Engineer: The target is a eukaryotic isochorismatase-like domain-containing protein: MSSRFSKVKPEECILLICDIQERFRSVIYQYPSVIHAAKILLESAELFKIPVIATEQYPRALGHTVEELDPQKMKVYEKTVFSMIVPEVEKCLLEHSLRRTAIIVGIETHVCVLQTTLDLLEKGYSVHIVTDGVSSQRTMDRSTAFRRLEQAGAWLTTYESLLFQLLRSKDNPSFKQISELCKRPRPDPGLNTL

The starting design is an 84-residue minibinder: MRWDPDSPENRALKRAGLQTLLDALEEVRRNADRMSPEEIRDIVDIIEWAHGYYVDAFPDSDPLLVEIRRLKRELREIADRRAS

Folding the sequences together gives this model.
Amino acid sequence: MSSRFSKVKPEECILLICDIQERFRSVIYQYPSVIHAAKILLESAELFKIPVIATEQYPRALGHTVEELDPQKMKVYEKTVFSMIVPEVEKCLLEHSLRRTAIIVGIETHVCVLQTTLDLLEKGYSVHIVTDGVSSQRTMDRSTAFRRLEQAGAWLTTYESLLFQLLRSKDNPSFKQISELCKRPRPDPGLNTL
Amino acid sequence: MRWDPDSPENRALKRAGLQTLLDALEEVRRNADRMSPEEIRDIVDIIEWAHGYYVDAFPDSDPLLVEIRRLKRELREIADRRAS
């Protein structure tokens, strides 16, 4: 009961980066916002000591993780199914078994993100969808997926709201650095109709 | 900055994406004898899904789209014959 109503805590979190790959640049609605949110969250995860897991959907066809995210600094797992929860990722999650709060950015909201979230909720995770860090090709698919995810029990948030929850107060030693990250110019996430 | 899916830059990226899908299918075709039917079908299904991002950007007669459709059909037939 208490963990459901508690603030998000850095020591309980794991960051999941779902399929933010080069070949989606021309086709995903507001992809620059997805990349930006993921980059800010990756930099923040380093400050908060939050582990990161990333996946790539068949990168021979869809390209590798975009260079803005510096994929050489994280564990990236290849997959040919839509959910991130493949055996290799499950092993990594078990190595972080006390971290039961998942933060998700990536694409597509209604496919890989949705299926990953449902798998995690079934496993008892608290799942937080960063709405300015997820997208789909079509706006209706993304907006419908948000409703479905919320009905399933996932939390909808934005990267700034999440980061300030992790800080808790301006007394946090990372406050200045997180505040500076949130002041960087941000692409439009296209959420005006949400 | 407004996102424009039909900008010249995005159309160029879409064509490069189609070429990458074709290259991947050709690699699968070259290696099909060493792959299980399930592996072949999984990869073709991913490429079918990815192909949907590009179909509205180019005419059906585009040489890349024609060849991609041909190879997907050929690979599915190979997987079906070996599964039966």
């Amino acid at each position: 009961m208490s963990s459901r109503f508690s603030k998000v805590k850095p020591e309980e979190c794991i960051l999941l980066i779902c399929d933010i790959q080069e070949r989606f640049r021309s086709v995903i609605y507001q992809y620059p916002s997805v990349i930006h949110a993921a980059k800010i969250l990756l930099e923040s995860a380093e400050l908060f000591k939050i582990p990161v897991i990333a996946t790539e959907q068949y990168p021979r066809a869809l390209g590798h993780t975009v260079e803005e995210l510096d994929p050489q600094k994280m564990k990236v797992y290849e997959k040919t199914v839509f959910s991130m929860i493949v055996p290799e990722v499950e092993k990594c999650l078990l190595e972080h078994s006390l971290r039961r709060t998942a933060i998700i950015v990536g694409i597509e909201t209604h496919v890989c993100v949705l299926q990953t979230t449902l798998d995690l909720l079934e496993k008892g995770y608290s799942v937080h969808i960063v709405t300015d860090g997820v997208s789909s090709q079509r706006t209706m698919d993304r907006s419908t997926a948000f409703r479905r995810l919320e009905q399933a029990g996932a939390w909808l948030t934005t990267y700034e709201s999440l980061l300030f929850q992790l800080l808790r107060s301006k007394d946090n030693p990372s406050f200045k650095q997180i505040s500076e990250l949130c002041k960087r110019p941000r692409p439009d996430p296209g959420l005006n109709t949400l | 900055m407004r996102w424009d899916p039909d900008s010249p830059e995005n159309r160029a990226l879409k064509r490069a994406g189609l070429q990458t899908l074709l290259d991947a299918l050709e690699e699968v075709r070259r290696n099909a004898d060493r792959m299980s039917p399930e592996e072949i079908r999984d990869i073709v299904d991913i490429i079918e899904w990815a192909h949907g991002y590009y179909v509205d950007a180019f005419p059906d007669s585009d040489p890349l789209l024609v060849e991609i459709r041909r190879l997907k059909r050929e690979l599915r037939e190979i997987a079906d014959r070996r599964a039966s």

Where do they meet?

Analyst: The binder's first helix lies along target R23, S26, V27, R60 and A61, while its second covers target F24, Q57, Y58, T80, F82 and E108. All structures and outcomes here come from computation, not measurement. Each round is compared with the reference, the best design so far.

Engineer: Binder W3 rests on target I28 and Y29, K14 on target S26 and V27, and Y54 hydrogen-bonds to target R23's backbone. I only have budget for better binders. Does W3F+K14H+Y54E qualify?

Analyst: It doesn't; predicted binding drops sharply. No reliable pose emerges, so blame is hard to assign.

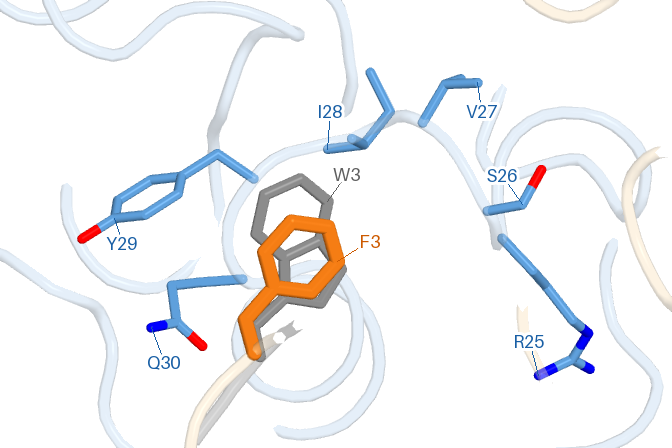
W3F near target I28 and Y29, with old side chains gray, new ones orange and target residues blue. In every panel, a dashed line is a polar contact in that particular model; the discussion ignores those that don't recur across predictions.

Engineer: I43W+Y54I changes the second helix, where I43 touches target Y58 and Y54 bonds to target R23. What is the impact?

Analyst: Predicted binding strength decreases greatly, again without a dependable pose. Isoleucine lacks tyrosine's hydroxyl, which may matter, though the bulky tryptophan could also interfere.

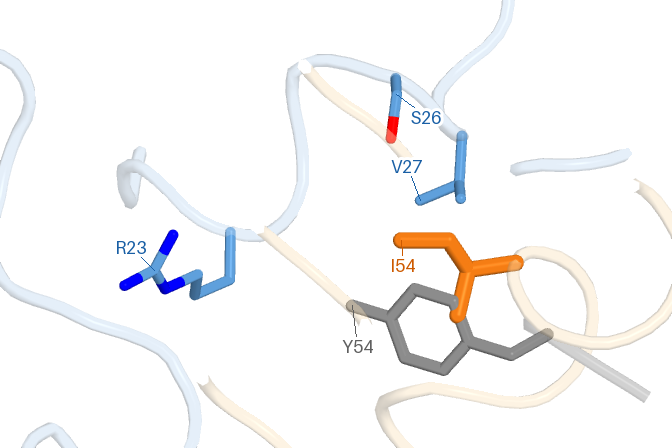
Y54I near target R23, S26 and V27.

Engineer: Binder A16 grazes target R23, A50 grazes target L62, and G52 has no stable partner. Would A16G+A50P+G52E lose grip?

Analyst: Yes, its predicted grip loosens drastically, and its placement is uncertain. Proline and glycine both destabilize helices, a plausible cause.

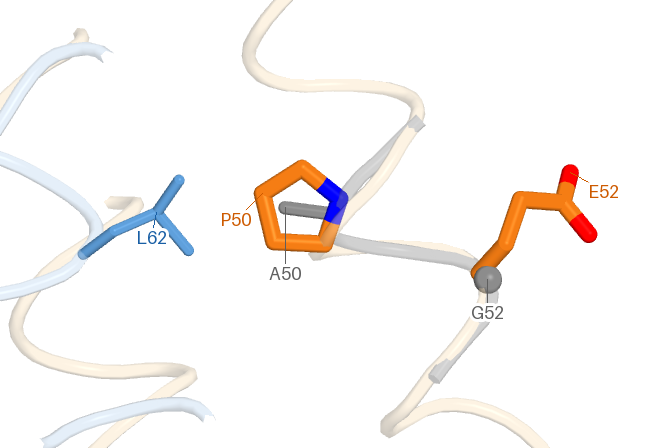
A50P and G52E near target L62.

Engineer: Binder T20 bonds to target R23 and touches target A61, E27 salt-bridges target R60, and I43 meets target Y58. Evaluate T20S+E27D+I43K.

Analyst: Predicted affinity increases greatly, making this the reference. S20 leans on target R23 and hydrogen-bonds to target A61's backbone, K43 retains target Y58, and D27 gives up the bridge. Smaller side chains may let the first helix settle closer, as A24 now reaches target R60, but no mutation is isolated.

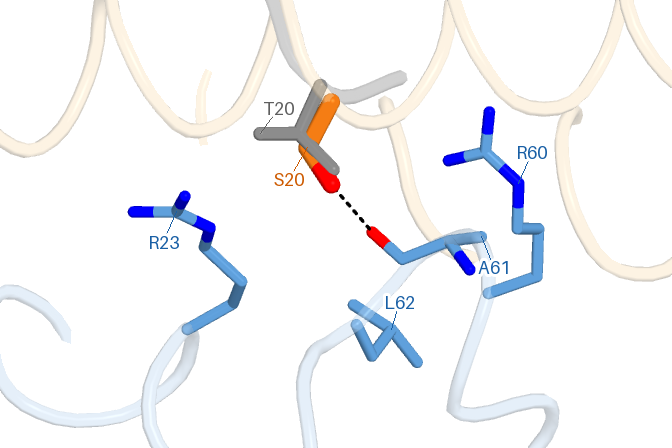
T20S among target R23, R60, A61 and L62.

Engineer: What does A16K+S20A+K43Q do to the complex? A16 skims target R23, S20 bonds to target A61, and K43 lies against target Y58.

Analyst: It is predicted to weaken it. Q43 hydrogen-bonds to target Y58 and R60, but A20 loses the backbone bond and K16 brings positive charge near target R23. Those costs may outweigh the gains.

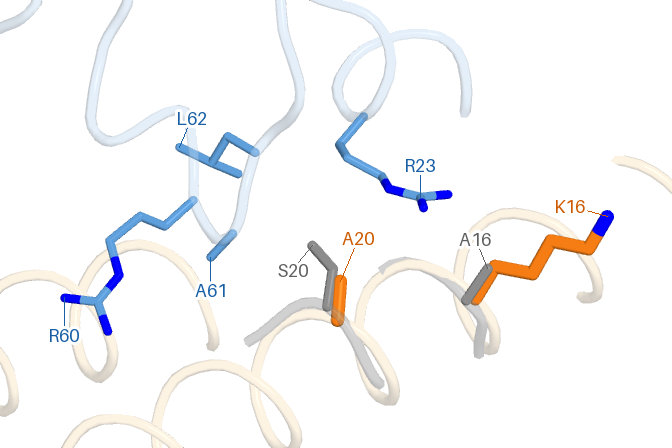
S20A and A16K near target R23 and A61.

Engineer: Binder L13, L21 and I47 touch target S26, A61 and Y58, respectively. Does L13M+L21F+I47R earn a place in my budget?

Analyst: No, predicted binding falls steeply, with no trustworthy pose. A ring at 21 or a charge at 47 may fit poorly where aliphatic side chains sat.

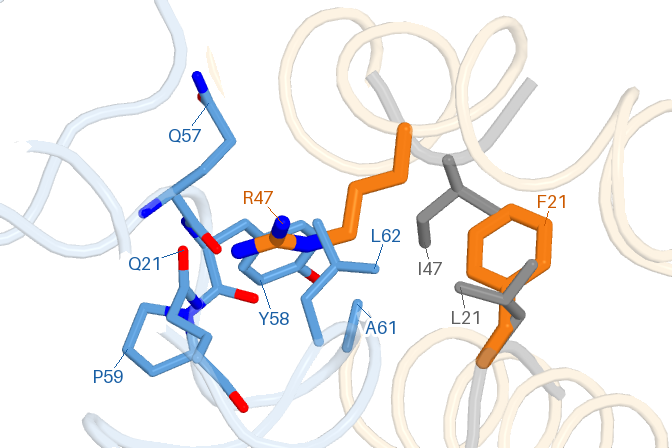
I47R and L21F, overlaid on the earlier design's pose, near target Y58 and A61.

Engineer: Identify the impact of K14A+L21A, where K14 contacts target V27 and L21 contacts target A61.

Analyst: Computed binding strength decreases sharply. A14 only brushes target S26, A21 has no lasting partner, and S20 loses its bond to target A61. Alanines seem too short to support this helix against the target.

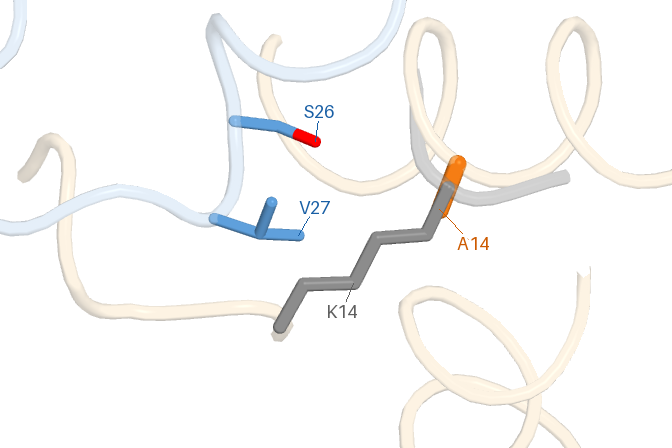
K14A beside target S26 and V27.

Engineer: Binder W49 rests on target F82, while Y54 bonds to target R23 and touches target V27. Would W49R+Y54L loosen the grip?

Analyst: Yes, considerably, in the prediction. R49 forms a salt bridge with target E108, but L54 hardly reaches target V27. The bridge apparently cannot replace the aromatic packing and backbone bond.

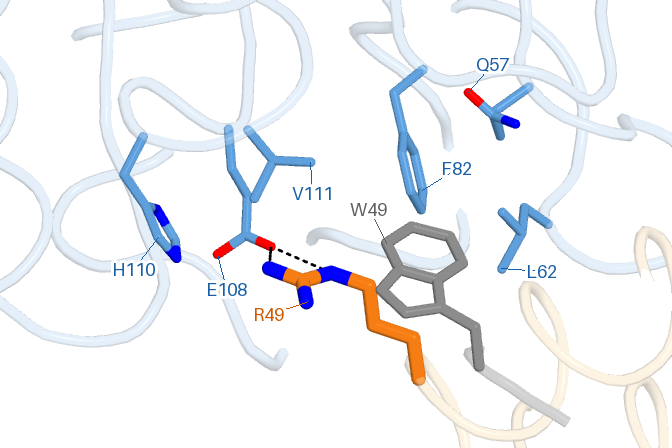
W49R near target F82 and E108.

Engineer: Binder A24 nestles among target Y58, R60 and A61; V28 grazes target Y58, and K43 lies against it. How does A24V+V28A+K43L affect affinity?

Analyst: Expected affinity decreases greatly. V24 keeps the same partners, but A28 and L43 largely withdraw from target Y58. Uncovering that ring may be costly, and valine may crowd a tight spot.

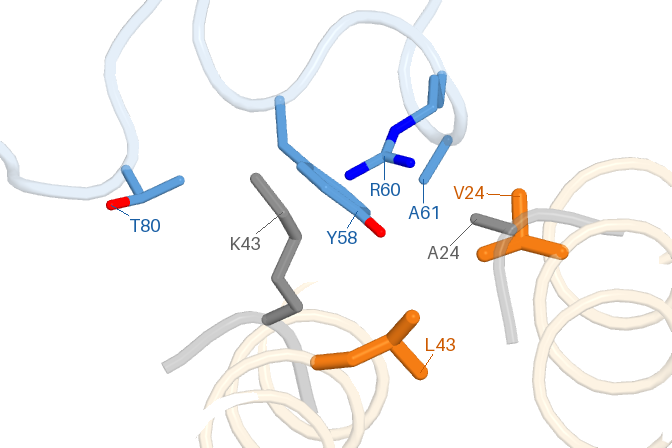
A24V and K43L near target Y58, R60 and A61.

Engineer: Binder A16 and G17, in the first helix, both skim target R23. What does A16E+G17A do to the complex?

Analyst: It is predicted to strengthen it, and becomes the reference. E16 salt-bridges target R23 while A17 presses against it. Complementary charge and alanine's greater helix preference could both contribute.

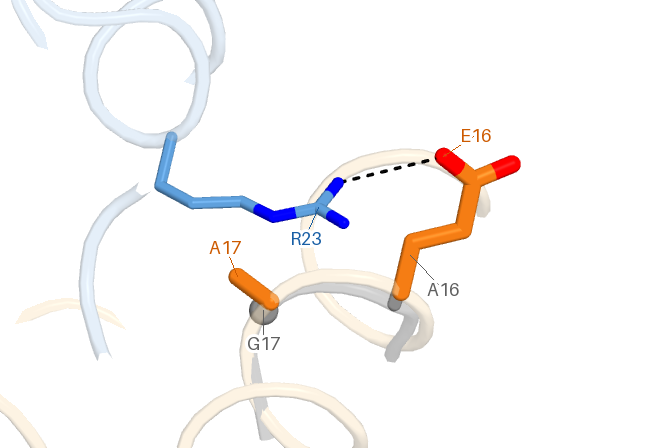
A16E and G17A beside target R23.

Engineer: Binder W3 covers target V27 through Y29, D42 bonds to target T80, and Y53 touches target F24 and V27 and bonds to target E108. Is W3F+D42G+Y53M worth funding?

Analyst: Not as an improvement; predicted binding is flat. F3 adds target S26, and M53 keeps target F24 and V27 while reaching target Q137. Both hydrogen bonds disappear, so they seem dispensable or compensated.

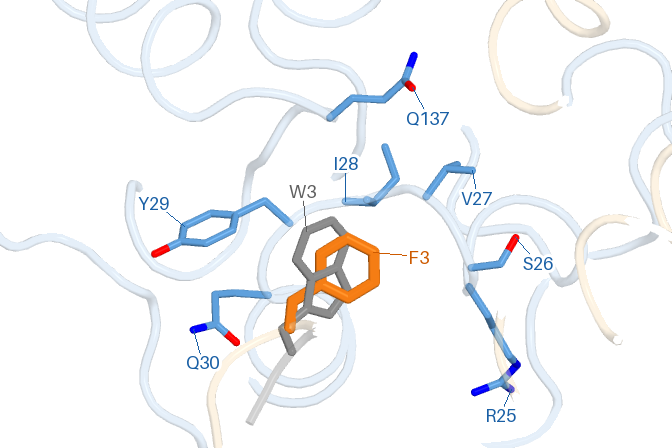
W3F along target R25 through Q30.

Engineer: Binder P5 brushes target S26, K14 spans target S26 and V27, and L21 meets target A61. What impact has P5V+K14R+L21E?

Analyst: Predicted binding strength decreases severely, leaving no credible pose. Charge at the nonpolar position 21 is one suspect, though either other mutation could contribute.

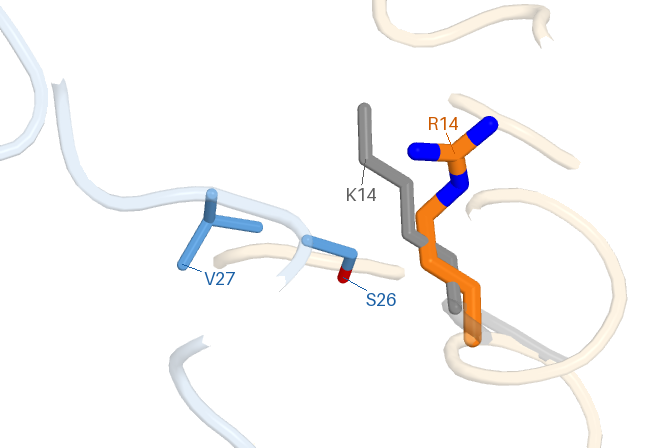
K14R near target S26 and V27.

Engineer: K14 has those same partners, E16 bridges target R23, and I46 touches target Q57, Y58 and T80. Would K14V+E16K+I46F lose grip?

Analyst: Yes, its modelled grip loosens. F46 keeps its partners, but V14 scarcely reaches target S26 and K16 puts like charge beside target R23. Lost packing and repulsion are likely reasons.

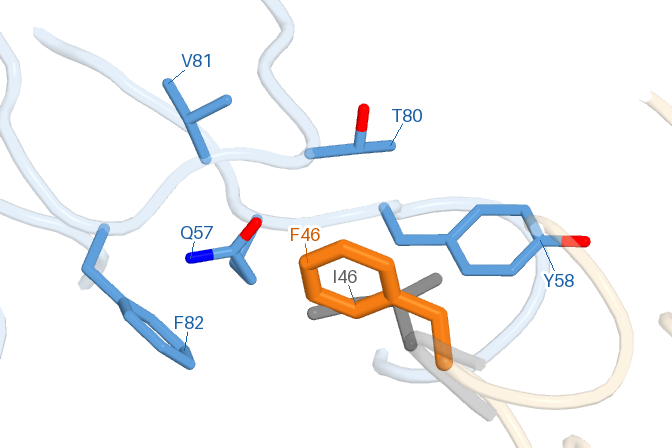
I46F near target Q57, Y58 and T80.

Engineer: Evaluate W3F+V55S+D60E. Binder W3 lies along target V27 through Y29; binder V55 and D60 make no consistent contact.

Analyst: There is no discernible effect on predicted affinity. F3 touches target S26, V27 and Y29, while the other two stay uninvolved. This stretch seems to accept either aromatic.

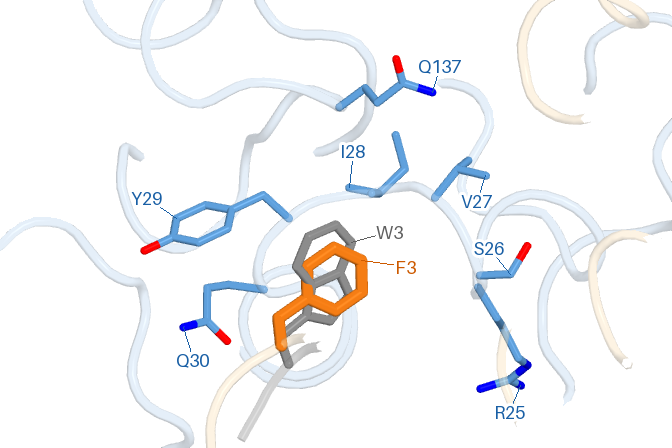
W3F beside target S26 through Y29.

Engineer: Binder N10 touches target S26, E16 pairs with target R23, and K43 meets target Y58. What does N10K+E16M+K43R do to the complex?

Analyst: Nothing notable is predicted. K10 and M16 only graze their partners, while R43 reaches target Y58 and T80. Either the salt bridge is worth little or arginine's extra contact offsets its loss.

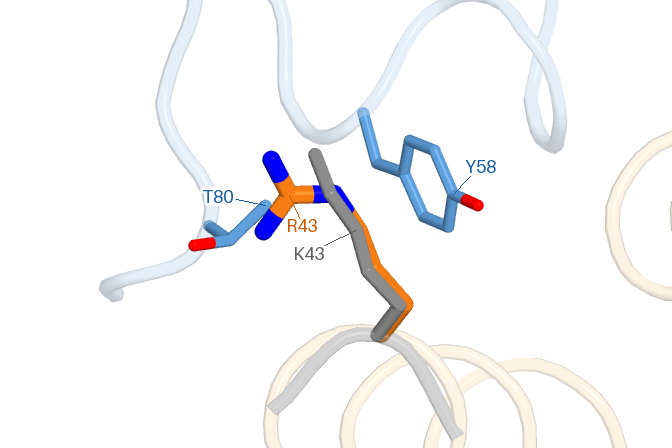
K43R near target Y58 and T80.

Engineer: Binder K43 and I47 both contact target Y58, and Y53 sits among target F24, V27 and E108. Does K43T+I47F+Y53W make my budget?

Analyst: No, computed binding goes far down. F47 adds target A61, but T43 nearly loses target Y58 and W53 keeps only target F24. Threonine may be too short and tryptophan too bulky.

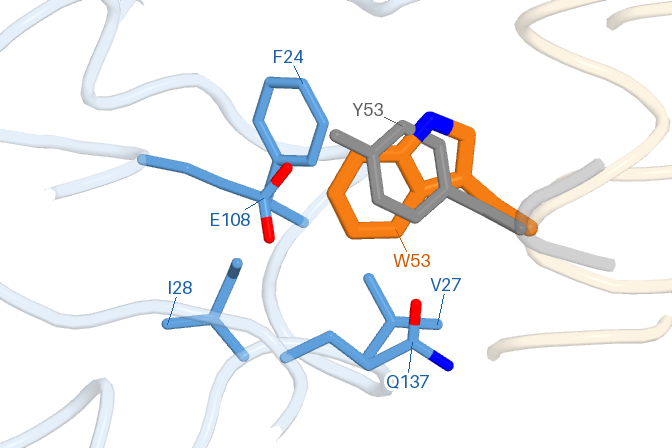
Y53W near target F24, V27 and E108.

Engineer: What is the impact of N10M+L21M+Y53M? N10 touches target S26, L21 touches target A61, and Y53 bonds to target E108 beside target F24 and V27.

Analyst: Predicted binding strength increases, giving a new reference. M10 keeps target S26, and M21 brushes target A61 and L62. M53 retains all three partners and adds target Q137, including a hydrogen bond from its own backbone. Flexible methionine may fit well, but Y53M also appeared in a flat round, so it cannot take sole credit.

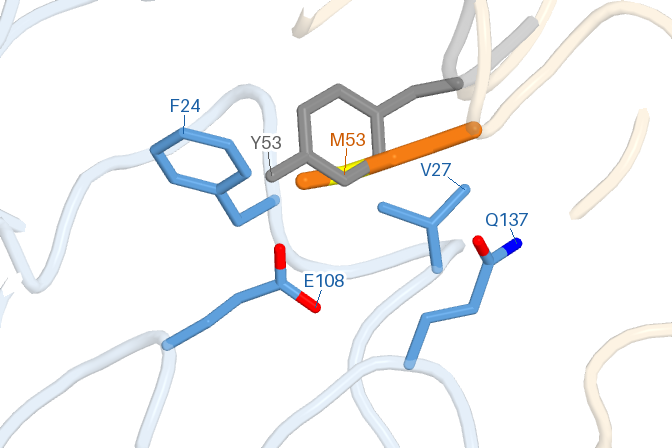
Y53M among target F24, V27, E108 and Q137.

Engineer: Binder D23 grazes target R60, D42 grazes target T80, and L64 in the third helix has no regular partner. Would D23E+D42G+L64V lose grip?

Analyst: No, its predicted grip stays about the same. The contacts hardly change, which suggests these positions are peripheral.

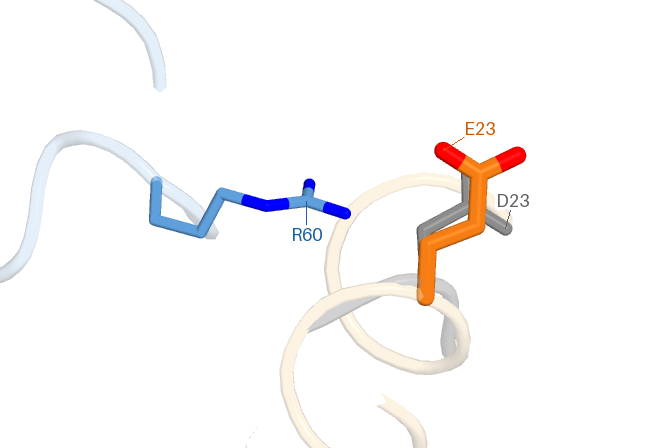
D23E near target R60.

Engineer: Which design comes out best?

Analyst: The one carrying T20S+E27D+I43K, A16E+G17A and N10M+L21M+Y53M, predicted to bind far better than the start: MRWDPDSPEMRALKREALQSMLDALEDVRRNADRMSPEEIRDKVDIIEWAHGMYVDAFPDSDPLLVEIRRLKRELREIADRRAS

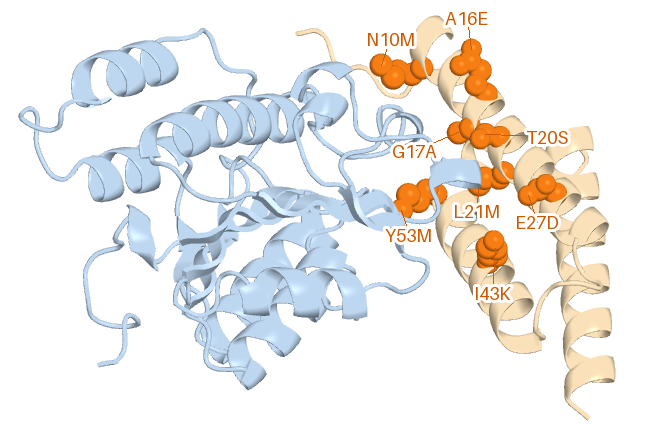
The final complex, with the target pale blue, the binder pale orange and changed side chains as orange spheres.

Engineer: So what does this target want from a binder?

Analyst: Along the first helix, the predictions favor small residues: A17 against target R23, S20 bonding to target A61's backbone, and A24 beside target Y58 and R60. They also favor keeping K14 over target S26 and V27, leucine or methionine at 21, and glutamate at 16, though methionine is tolerated there. An aromatic at 3 covers the target's loop around Y29.

On the second helix, they favor lysine or arginine at 43 and isoleucines at 46 and 47 around target Y58, W49 against target F24 and F82, methionine or tyrosine at 53, and Y54 bonding to target R23's backbone. Every round replacing K14 or Y54 fares worse.

They disfavor lysine facing target R23, proline within the second helix, charge at 21, 47 or 49, and extra bulk at 24 or 53. Since mutations always come in groups, these preferences remain inferences.